# Mutating a minibinder against PTS lactose/cellobiose transporter subunit IIA

The target was PTS lactose/cellobiose transporter subunit IIA.

Target sequence: MAINFEEISFGIVAMSGEARGLMMEAVQKSKMKLFDEANDLIRQSEDKLIEAEKKHMDAVVEEAQGIKHEFSILFVHAEDQLLTTQTLLLVAREFIELYKRIE

Starting binder sequence: SNLSPEELARELRSALEEIKKEGFSKETAERFFDTVQEIKRALREDPSLRPFFRDLAQEAYDVITEKNPGVVRFARIFLFLIIQADQ

In silico complex, binder last:
Amino acid sequence: MAINFEEISFGIVAMSGEARGLMMEAVQKSKMKLFDEANDLIRQSEDKLIEAEKKHMDAVVEEAQGIKHEFSILFVHAEDQLLTTQTLLLVAREFIELYKRIE
Amino acid sequence: SNLSPEELARELRSALEEIKKEGFSKETAERFFDTVQEIKRALREDPSLRPFFRDLAQEAYDVITEKNPGVVRFARIFLFLIIQADQ
Repeated sequence: MAINFEEISFGIVAMSGEARGLMMEAVQKSKMKLFDEANDLIRQSEDKLIEAEKKHMDAVVEEAQGIKHEFSILFVHAEDQLLTTQTLLLVAREFIELYKRIE
Repeated sequence: SNLSPEELARELRSALEEIKKEGFSKETAERFFDTVQEIKRALREDPSLRPFFRDLAQEAYDVITEKNPGVVRFARIFLFLIIQADQ
């Protein structure tokens, strides 16, 4: 069974972008001391990241089973989007904690 | 559910044993993925657990990549960043 890497790649990019938007909104809410809203936005963002990670895992499973695919610059781009978005989540959580501690 | 750190470690090792026996399939990958997500949740609730899970995640990386060197890049991205992300 062969996965359409172009479709997976677009999905990962889209979900990563949605997650980043939610993360940035969460940081803005924490600046306003609206921490319940910030935490809810972070949960939504994490859910989008989990969806993206599952699509990526499907591609990993296919490659591990020996199914070859042609090189795809779009898939490399999607992996970059996923990785940088995962890192941004870490930073967003730290900013929310920082805003809780400062006046 | 709220499994203890020791229970989560046993769950992850059990998932890794499946991967060693049956390879990296949709079923074994999803079980492994779900367990890692529970470990990430536990680390958010208690960051002092980080040293305990960091070594376990390195062990998991070694197991996954032993069977298929072609997935090294993907496993590094998936597991390594998650471990560092909880520092």

All structures and binding outcomes described here were computed predictions, and none was measured experimentally.

## 1. V71W/F74V

The double mutation V71W/F74V, in binder helix 4, was predicted to be damaging relative to the starting design, which remained the parent. Val71 had rested against target Val60 and Glu63, and Phe74 against target His56, Val60, Phe75 and Glu79. The variant could not be placed reliably on the target. Redistributing hydrophobic bulk may have spoiled the fit, but neither mutation could be blamed separately.

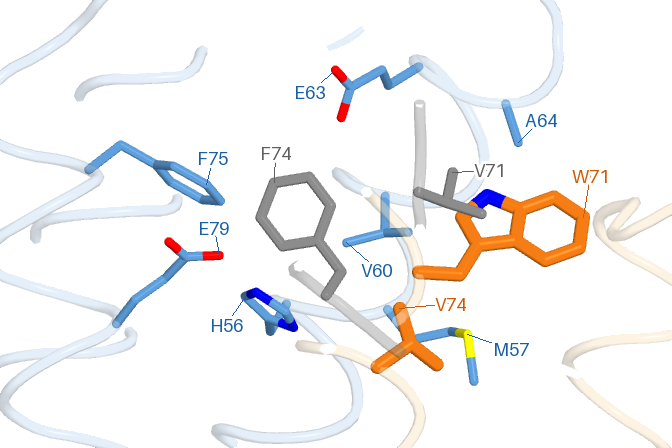
V71W/F74V near target His56, Val60, Glu63, Phe75 and Glu79, with old side chains gray, new ones orange and target residues blue. The close-ups each come from a single predicted structure, whose polar contacts are dashed; the text follows the consensus of the predictions, so the two can differ.

## 2. V71I

V71I was predicted to be tolerated, with essentially no change, and was not kept. Isoleucine preserved the nonpolar contact with target Val60 but not the contact with Glu63, and binder Ala85 left target Leu90. The extra carbon apparently fitted without adding anything.

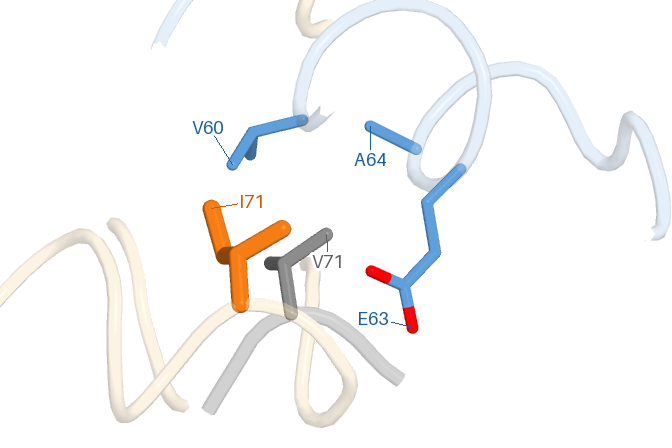
V71I beside target Val60, Glu63 and Ala64.

## 3. F24Y

In a binder loop, F24Y was predicted to be damaging. Phe24 had covered target Val60, Val61 and Ala64, whereas tyrosine gave no dependable binding geometry. That nonpolar patch probably offered the added hydroxyl no hydrogen bond to replace those it made with water.

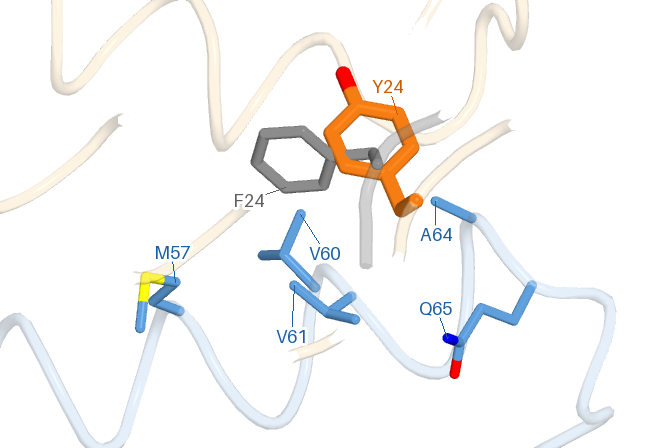
F24Y near target Val60, Val61 and Ala64.

## 4. A29R

A29R, in binder helix 2, was predicted to be severely damaging. The alanine had sat against target Met57, and the variant's position on the target was uncertain. A long, charged side chain plausibly could not replace a methyl group at this close hydrophobic contact.

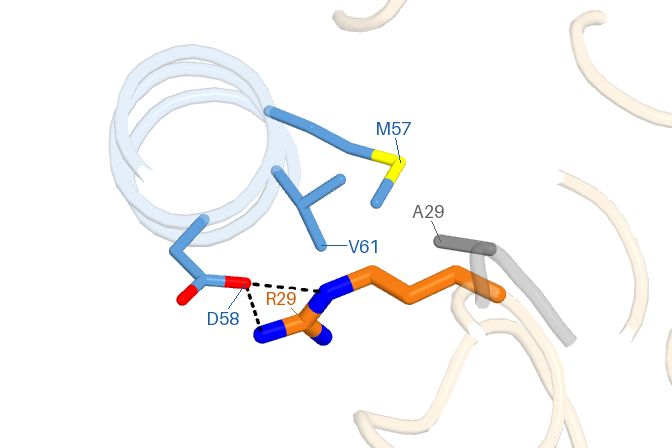
A29R with target Met57, Asp58 and Val61.

## 5. F24R

The prediction for F24R was strongly damaging. The aromatic ring on target Val60, Val61 and Ala64 was gone, and no reliable complex emerged. Together with variant 3, this suggested that the patch disfavored polarity, and a full charge more than a hydroxyl.

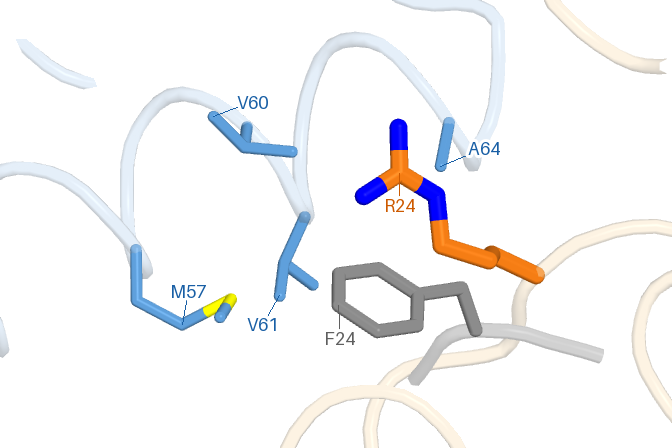
F24R beside target Met57, Val60, Val61 and Ala64.

## 6. E45D/Y61A/L81P

E45D/Y61A/L81P was predicted to be advantageous and became the parent. Binder positions 45 (helix 2) and 61 (helix 3) had no persistent target contact before or after. In helix 4, proline gave up Leu81's contact with target Gln86, and binder Phe78 left target Met57. These losses did not explain the gain, which belonged to the combination as a whole.

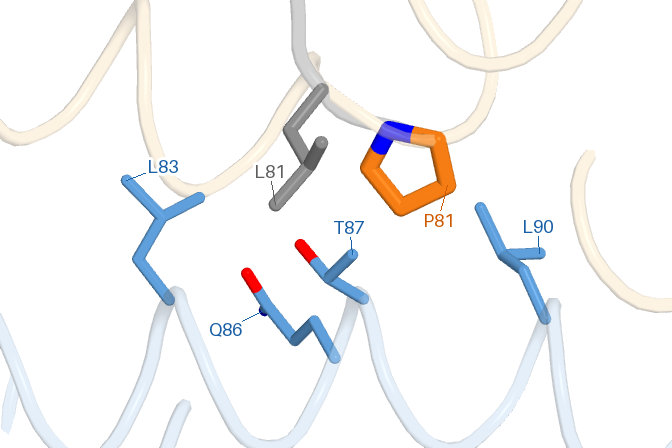
L81P near target Leu83, Gln86, Thr87 and Leu90.

## 7. R41P/I77Y/P81A

Against this new parent, R41P/I77Y/P81A was predicted to be severely damaging. Binder Arg41 had grazed target Ile50, Ile77 had lain against target Glu79 and Leu82, and Pro81 had lacked a stable partner. The variant had no trustworthy placement. Proline may have disrupted helix 2, or tyrosine may have been too bulky at position 77.

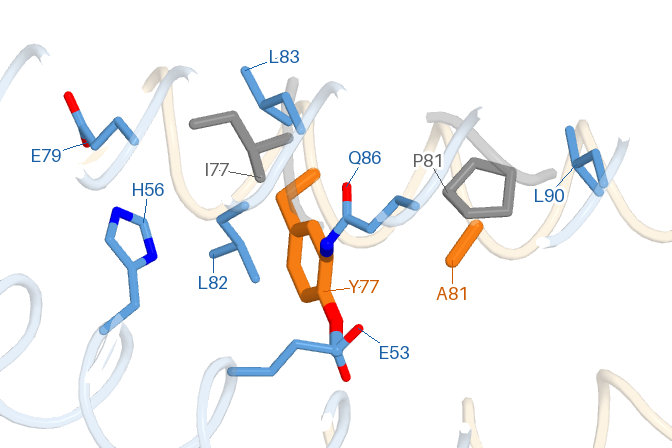
I77Y/P81A among target Glu79, Leu82, Leu83 and Gln86.

## 8. K40N/V71I

Combining K40N with V71I was predicted to be damaging. In binder helix 2, the short, neutral asparagine lost Lys40's salt bridge to target Glu53, while Ile71 still met target Val60. A new salt bridge from binder Asp34 to target Lys54 did not compensate. Since V71I had been tolerated in the earlier parent, K40N was the likelier cause.

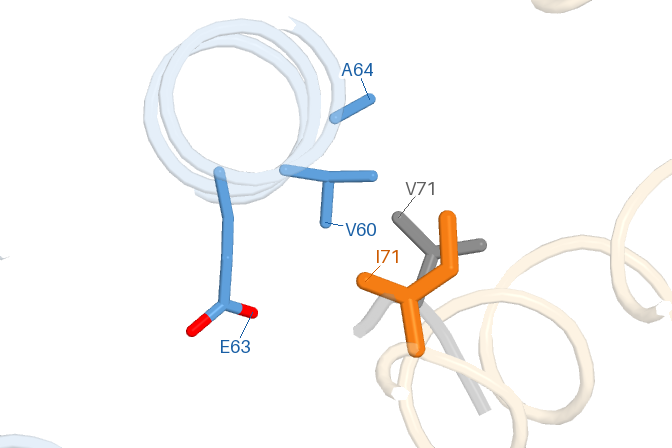
V71I with target Val60, Glu63 and Ala64.

## 9. S25I/A29Y/V71Y

S25I/A29Y/V71Y was predicted to be damaging. Binder loop residue 25 stayed peripheral. Tyr29 kept target Met57, reached Val61 and hydrogen-bonded to Asp58, which lost its salt bridge with binder Lys26. Tyr71 spread from target Val60 to Glu63 and Ala64, hydrogen-bonding to the target backbone. The lost salt bridge or added bulk may have outweighed these extra contacts.

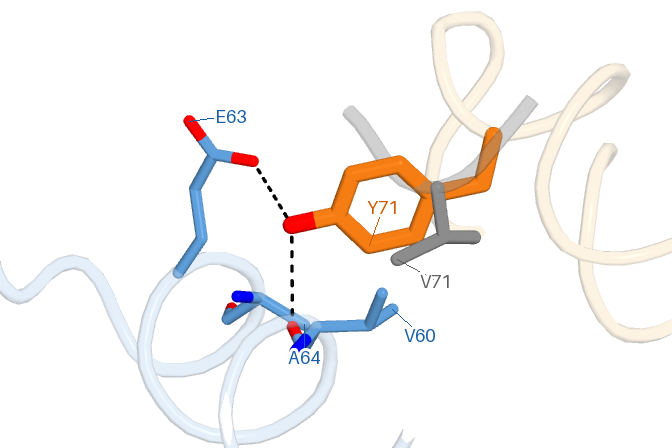
V71Y beside target Val60, Glu63 and Ala64.

## 10. G70S

G70S, in binder helix 4, was predicted to be advantageous and was carried forward. Glycine had only skimmed target Glu63; serine hydrogen-bonded to it and touched target Val60. Binder Asn68 also gained a hydrogen bond to the Glu63 backbone, and binder Pro81 met target Gln86. The small hydroxyl side chain may have helped anchor the helix.

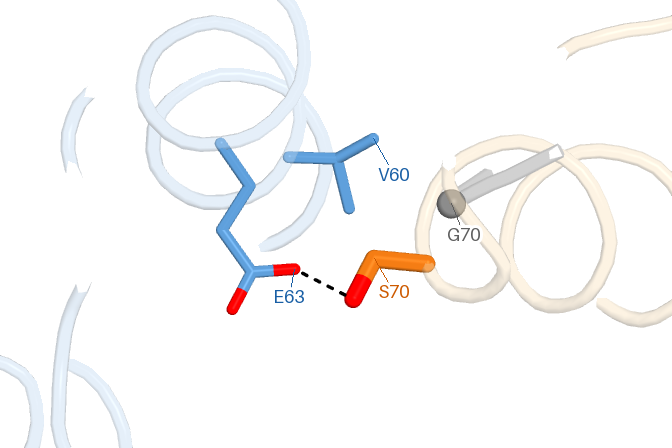
G70S next to target Val60 and Glu63.

## 11. S25T

The loop mutation S25T was predicted to be advantageous and joined the parent. Threonine, like serine, only brushed target Val61 and Gln65. The one new interaction brought binder Arg44 near the like-charged target Arg43, so the contacts left the improvement unexplained.

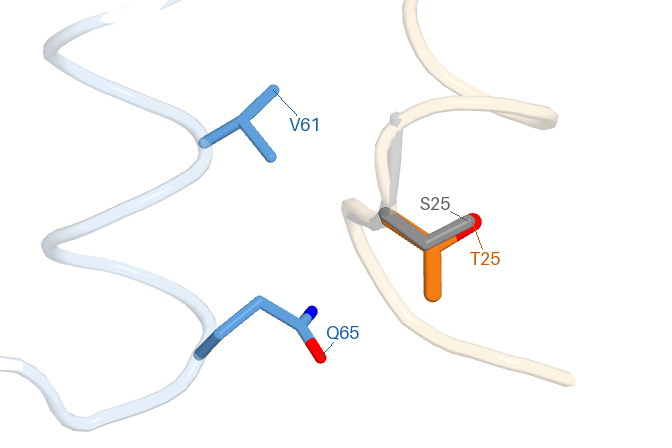
S25T near target Val61 and Gln65.

## 12. K40V/V71M/F80T

K40V/V71M/F80T was predicted to be highly damaging. Val40 could not form the salt bridge to target Glu53, and Thr80 in helix 4 surrendered most of phenylalanine's contact with target Leu83 and Thr87. Met71 reached target Ala64 as well as Val60, but binder Phe24 lost target Met57, Val60 and Val61. Both electrostatic and hydrophobic losses probably contributed.

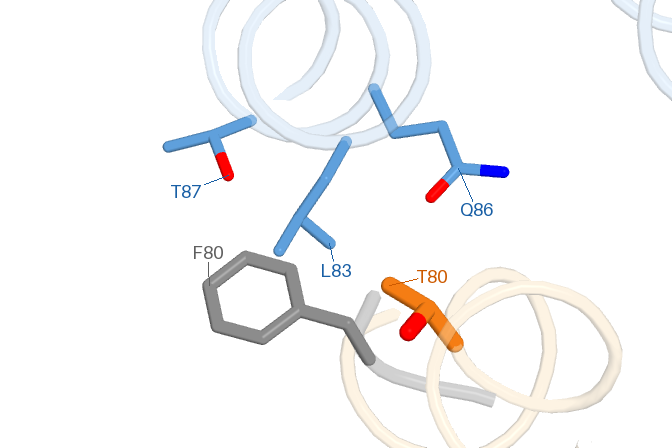
F80T with target Leu83, Gln86 and Thr87.

## 13. I77F

The single mutation I77F was predicted to be severely damaging. Phenylalanine retained target Glu79, Leu82 and Leu83, adding His56 and a backbone hydrogen bond to Gln86. Although new salt bridges formed elsewhere, binder Ser70 lost target Val60 and its hydrogen bond to Glu63, and binder Phe24 lost target Met57. The larger ring may have altered how helix 4 sat.

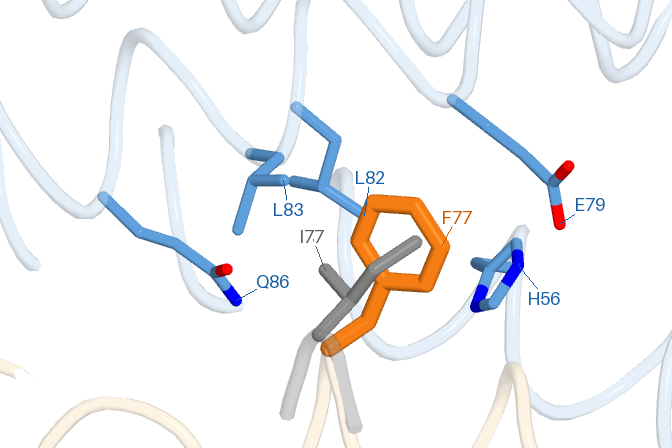
I77F among target His56, Glu79, Leu82, Leu83 and Gln86.

## 14. K40R

K40R was predicted to be strongly damaging. Arginine kept the salt bridge to target Glu53, but binder Gln37 lost its hydrogen bond to the same glutamate. Added contacts from binder Asn68 and Phe80 did not compensate. Charge alone seemed insufficient, perhaps because the broad guanidinium group disturbed the polar arrangement around Glu53.

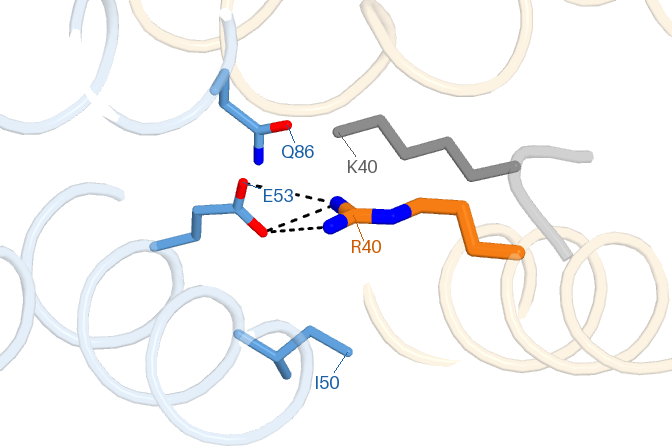
K40R near target Ile50, Glu53 and Gln86.

## 15. V71D

For V71D, the predicted effect was severely damaging. Valine's contact with target Val60 dwindled to a glancing one. Binder Phe24 lost target Val61, and binder Ser70 lost target Val60 and its hydrogen bond to Glu63. A carboxylate was probably costly to desolvate beside this nonpolar patch.

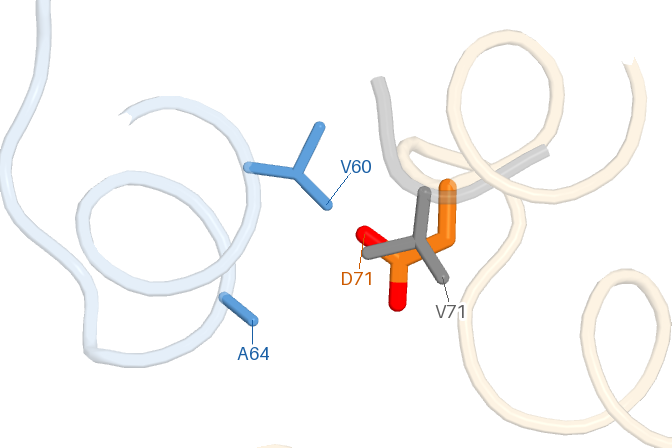
V71D beside target Val60 and Ala64.

## 16. F33R/Q37M/F74Y

F33R/Q37M/F74Y was predicted to be highly damaging. In helix 2, Phe33 had spanned target Ile50, Glu53, Lys54 and Met57; arginine instead met Met57 and Val61 and paired with Asp58. Met37 touched target Ile50 and Lys54 but lacked glutamine's hydrogen bond to Glu53, and Tyr74 exchanged target Met57 for Phe75 and Glu79. The binder shifted, and its Arg44 lost a salt bridge to target Glu46. Together, the mutations apparently pulled the helices out of register.

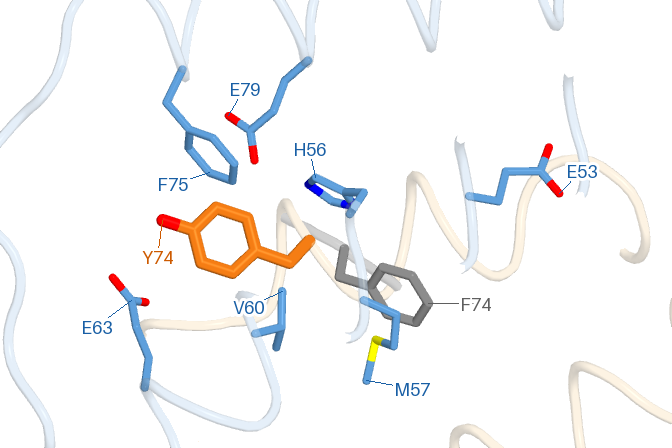
F74Y among target His56, Met57, Val60, Phe75 and Glu79.

## 17. N68Y/I77L

The pair N68Y/I77L was predicted to be strongly damaging. Binder loop residue 68 lost its light contact with target Glu63 and Ala64. Leu77 traded target Leu82 for His56 and gained a backbone hydrogen bond to Gln86. Binder Phe24 and Ser70 suffered the same losses as in variant 13, hinting that isoleucine's shape mattered, although N68Y could have contributed.

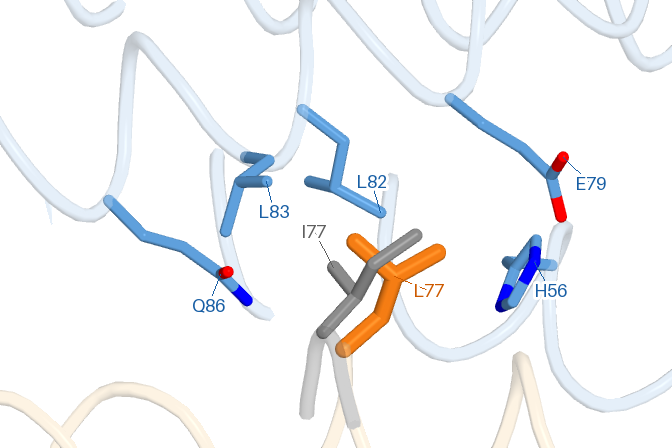
I77L with target His56, Glu79, Leu82, Leu83 and Gln86.

## 18. D55P/S70G

D55P/S70G was predicted to be advantageous and became the parent. Position 55, in binder helix 3, had no lasting target contact in either form, and restoring Gly70 removed the hydrogen bond to target Glu63. Binder Arg44 and Asn68 settled against target Arg93 and Ala64, respectively, while binder Phe24 and Val71 lost target Val60. The contacts did not clearly explain the gain. Because serine had helped earlier, an indirect effect of proline was plausible, but D55P was never tested alone.

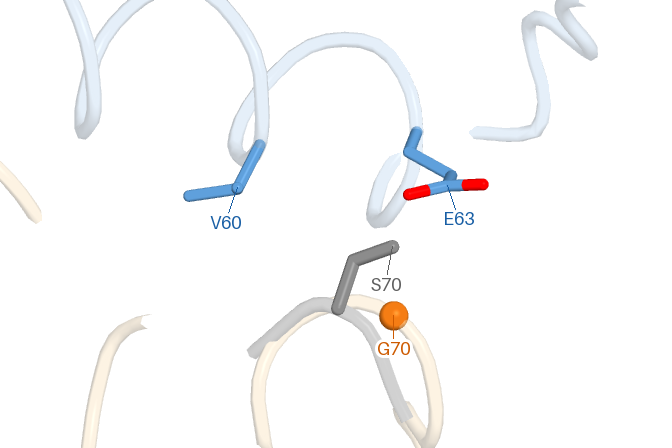
S70G next to target Val60 and Glu63.

## 19. F33L/R44D

F33L/R44D was predicted to be severely damaging. The smaller Leu33 kept target Met57 but lost Ile50, Glu53 and Lys54. Asp44 formed a salt bridge with target Arg93, yet placed a negative charge beside target Glu46, arginine's former partner. Reduced packing, the new repulsion or both could have been responsible.

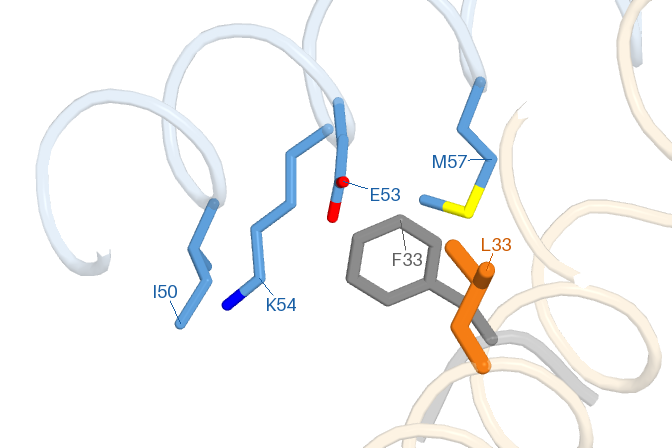
F33L near target Ile50, Glu53, Lys54 and Met57.

## The final design and the target's preferences

The best design was variant 18, which carried S25T/E45D/D55P/Y61A/L81P relative to the start. Together these mutations were predicted to be strongly advantageous, and the interface was modelled with confidence.

Final binder sequence: SNLSPEELARELRSALEEIKKEGFTKETAERFFDTVQEIKRALRDDPSLRPFFRPLAQEAADVITEKNPGVVRFARIFLFPIIQADQ

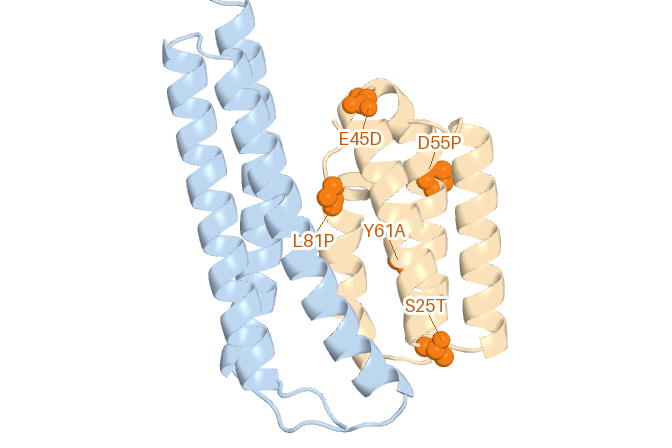
The final complex, with the target pale blue, the binder pale orange and side chains that differ from the start as orange spheres.

The predictions favored preserving the binder's hydrophobic face: Phe24 on target Val61 and Ala64, a small Ala29 on target Met57, Phe33 across target Ile50, Glu53, Lys54 and Met57, and Phe74 on target His56, Met57 and Val60. Further along helix 4, the branched Ile77 met target Glu79, Leu82 and Leu83, and Phe80 met target Leu83 and Thr87. Support for the phenylalanines at 33, 74 and 80 came only from combined mutations.

Among polar contacts, the predictions favored binder Lys40 and Gln37 sharing target Glu53 and, less certainly, binder Arg44 paired with target Glu46. Binder Arg73 formed a salt bridge with target Glu79 but was never varied.

They disfavored added polarity at binder position 24, arginine at 29 or 40, phenylalanine at 77, and aspartate at 71, where valine or isoleucine served. Larger side chains often added contacts without improving predicted binding. The retained mutations all lay at the edge of the interface or away from it, and left its central side chains in place.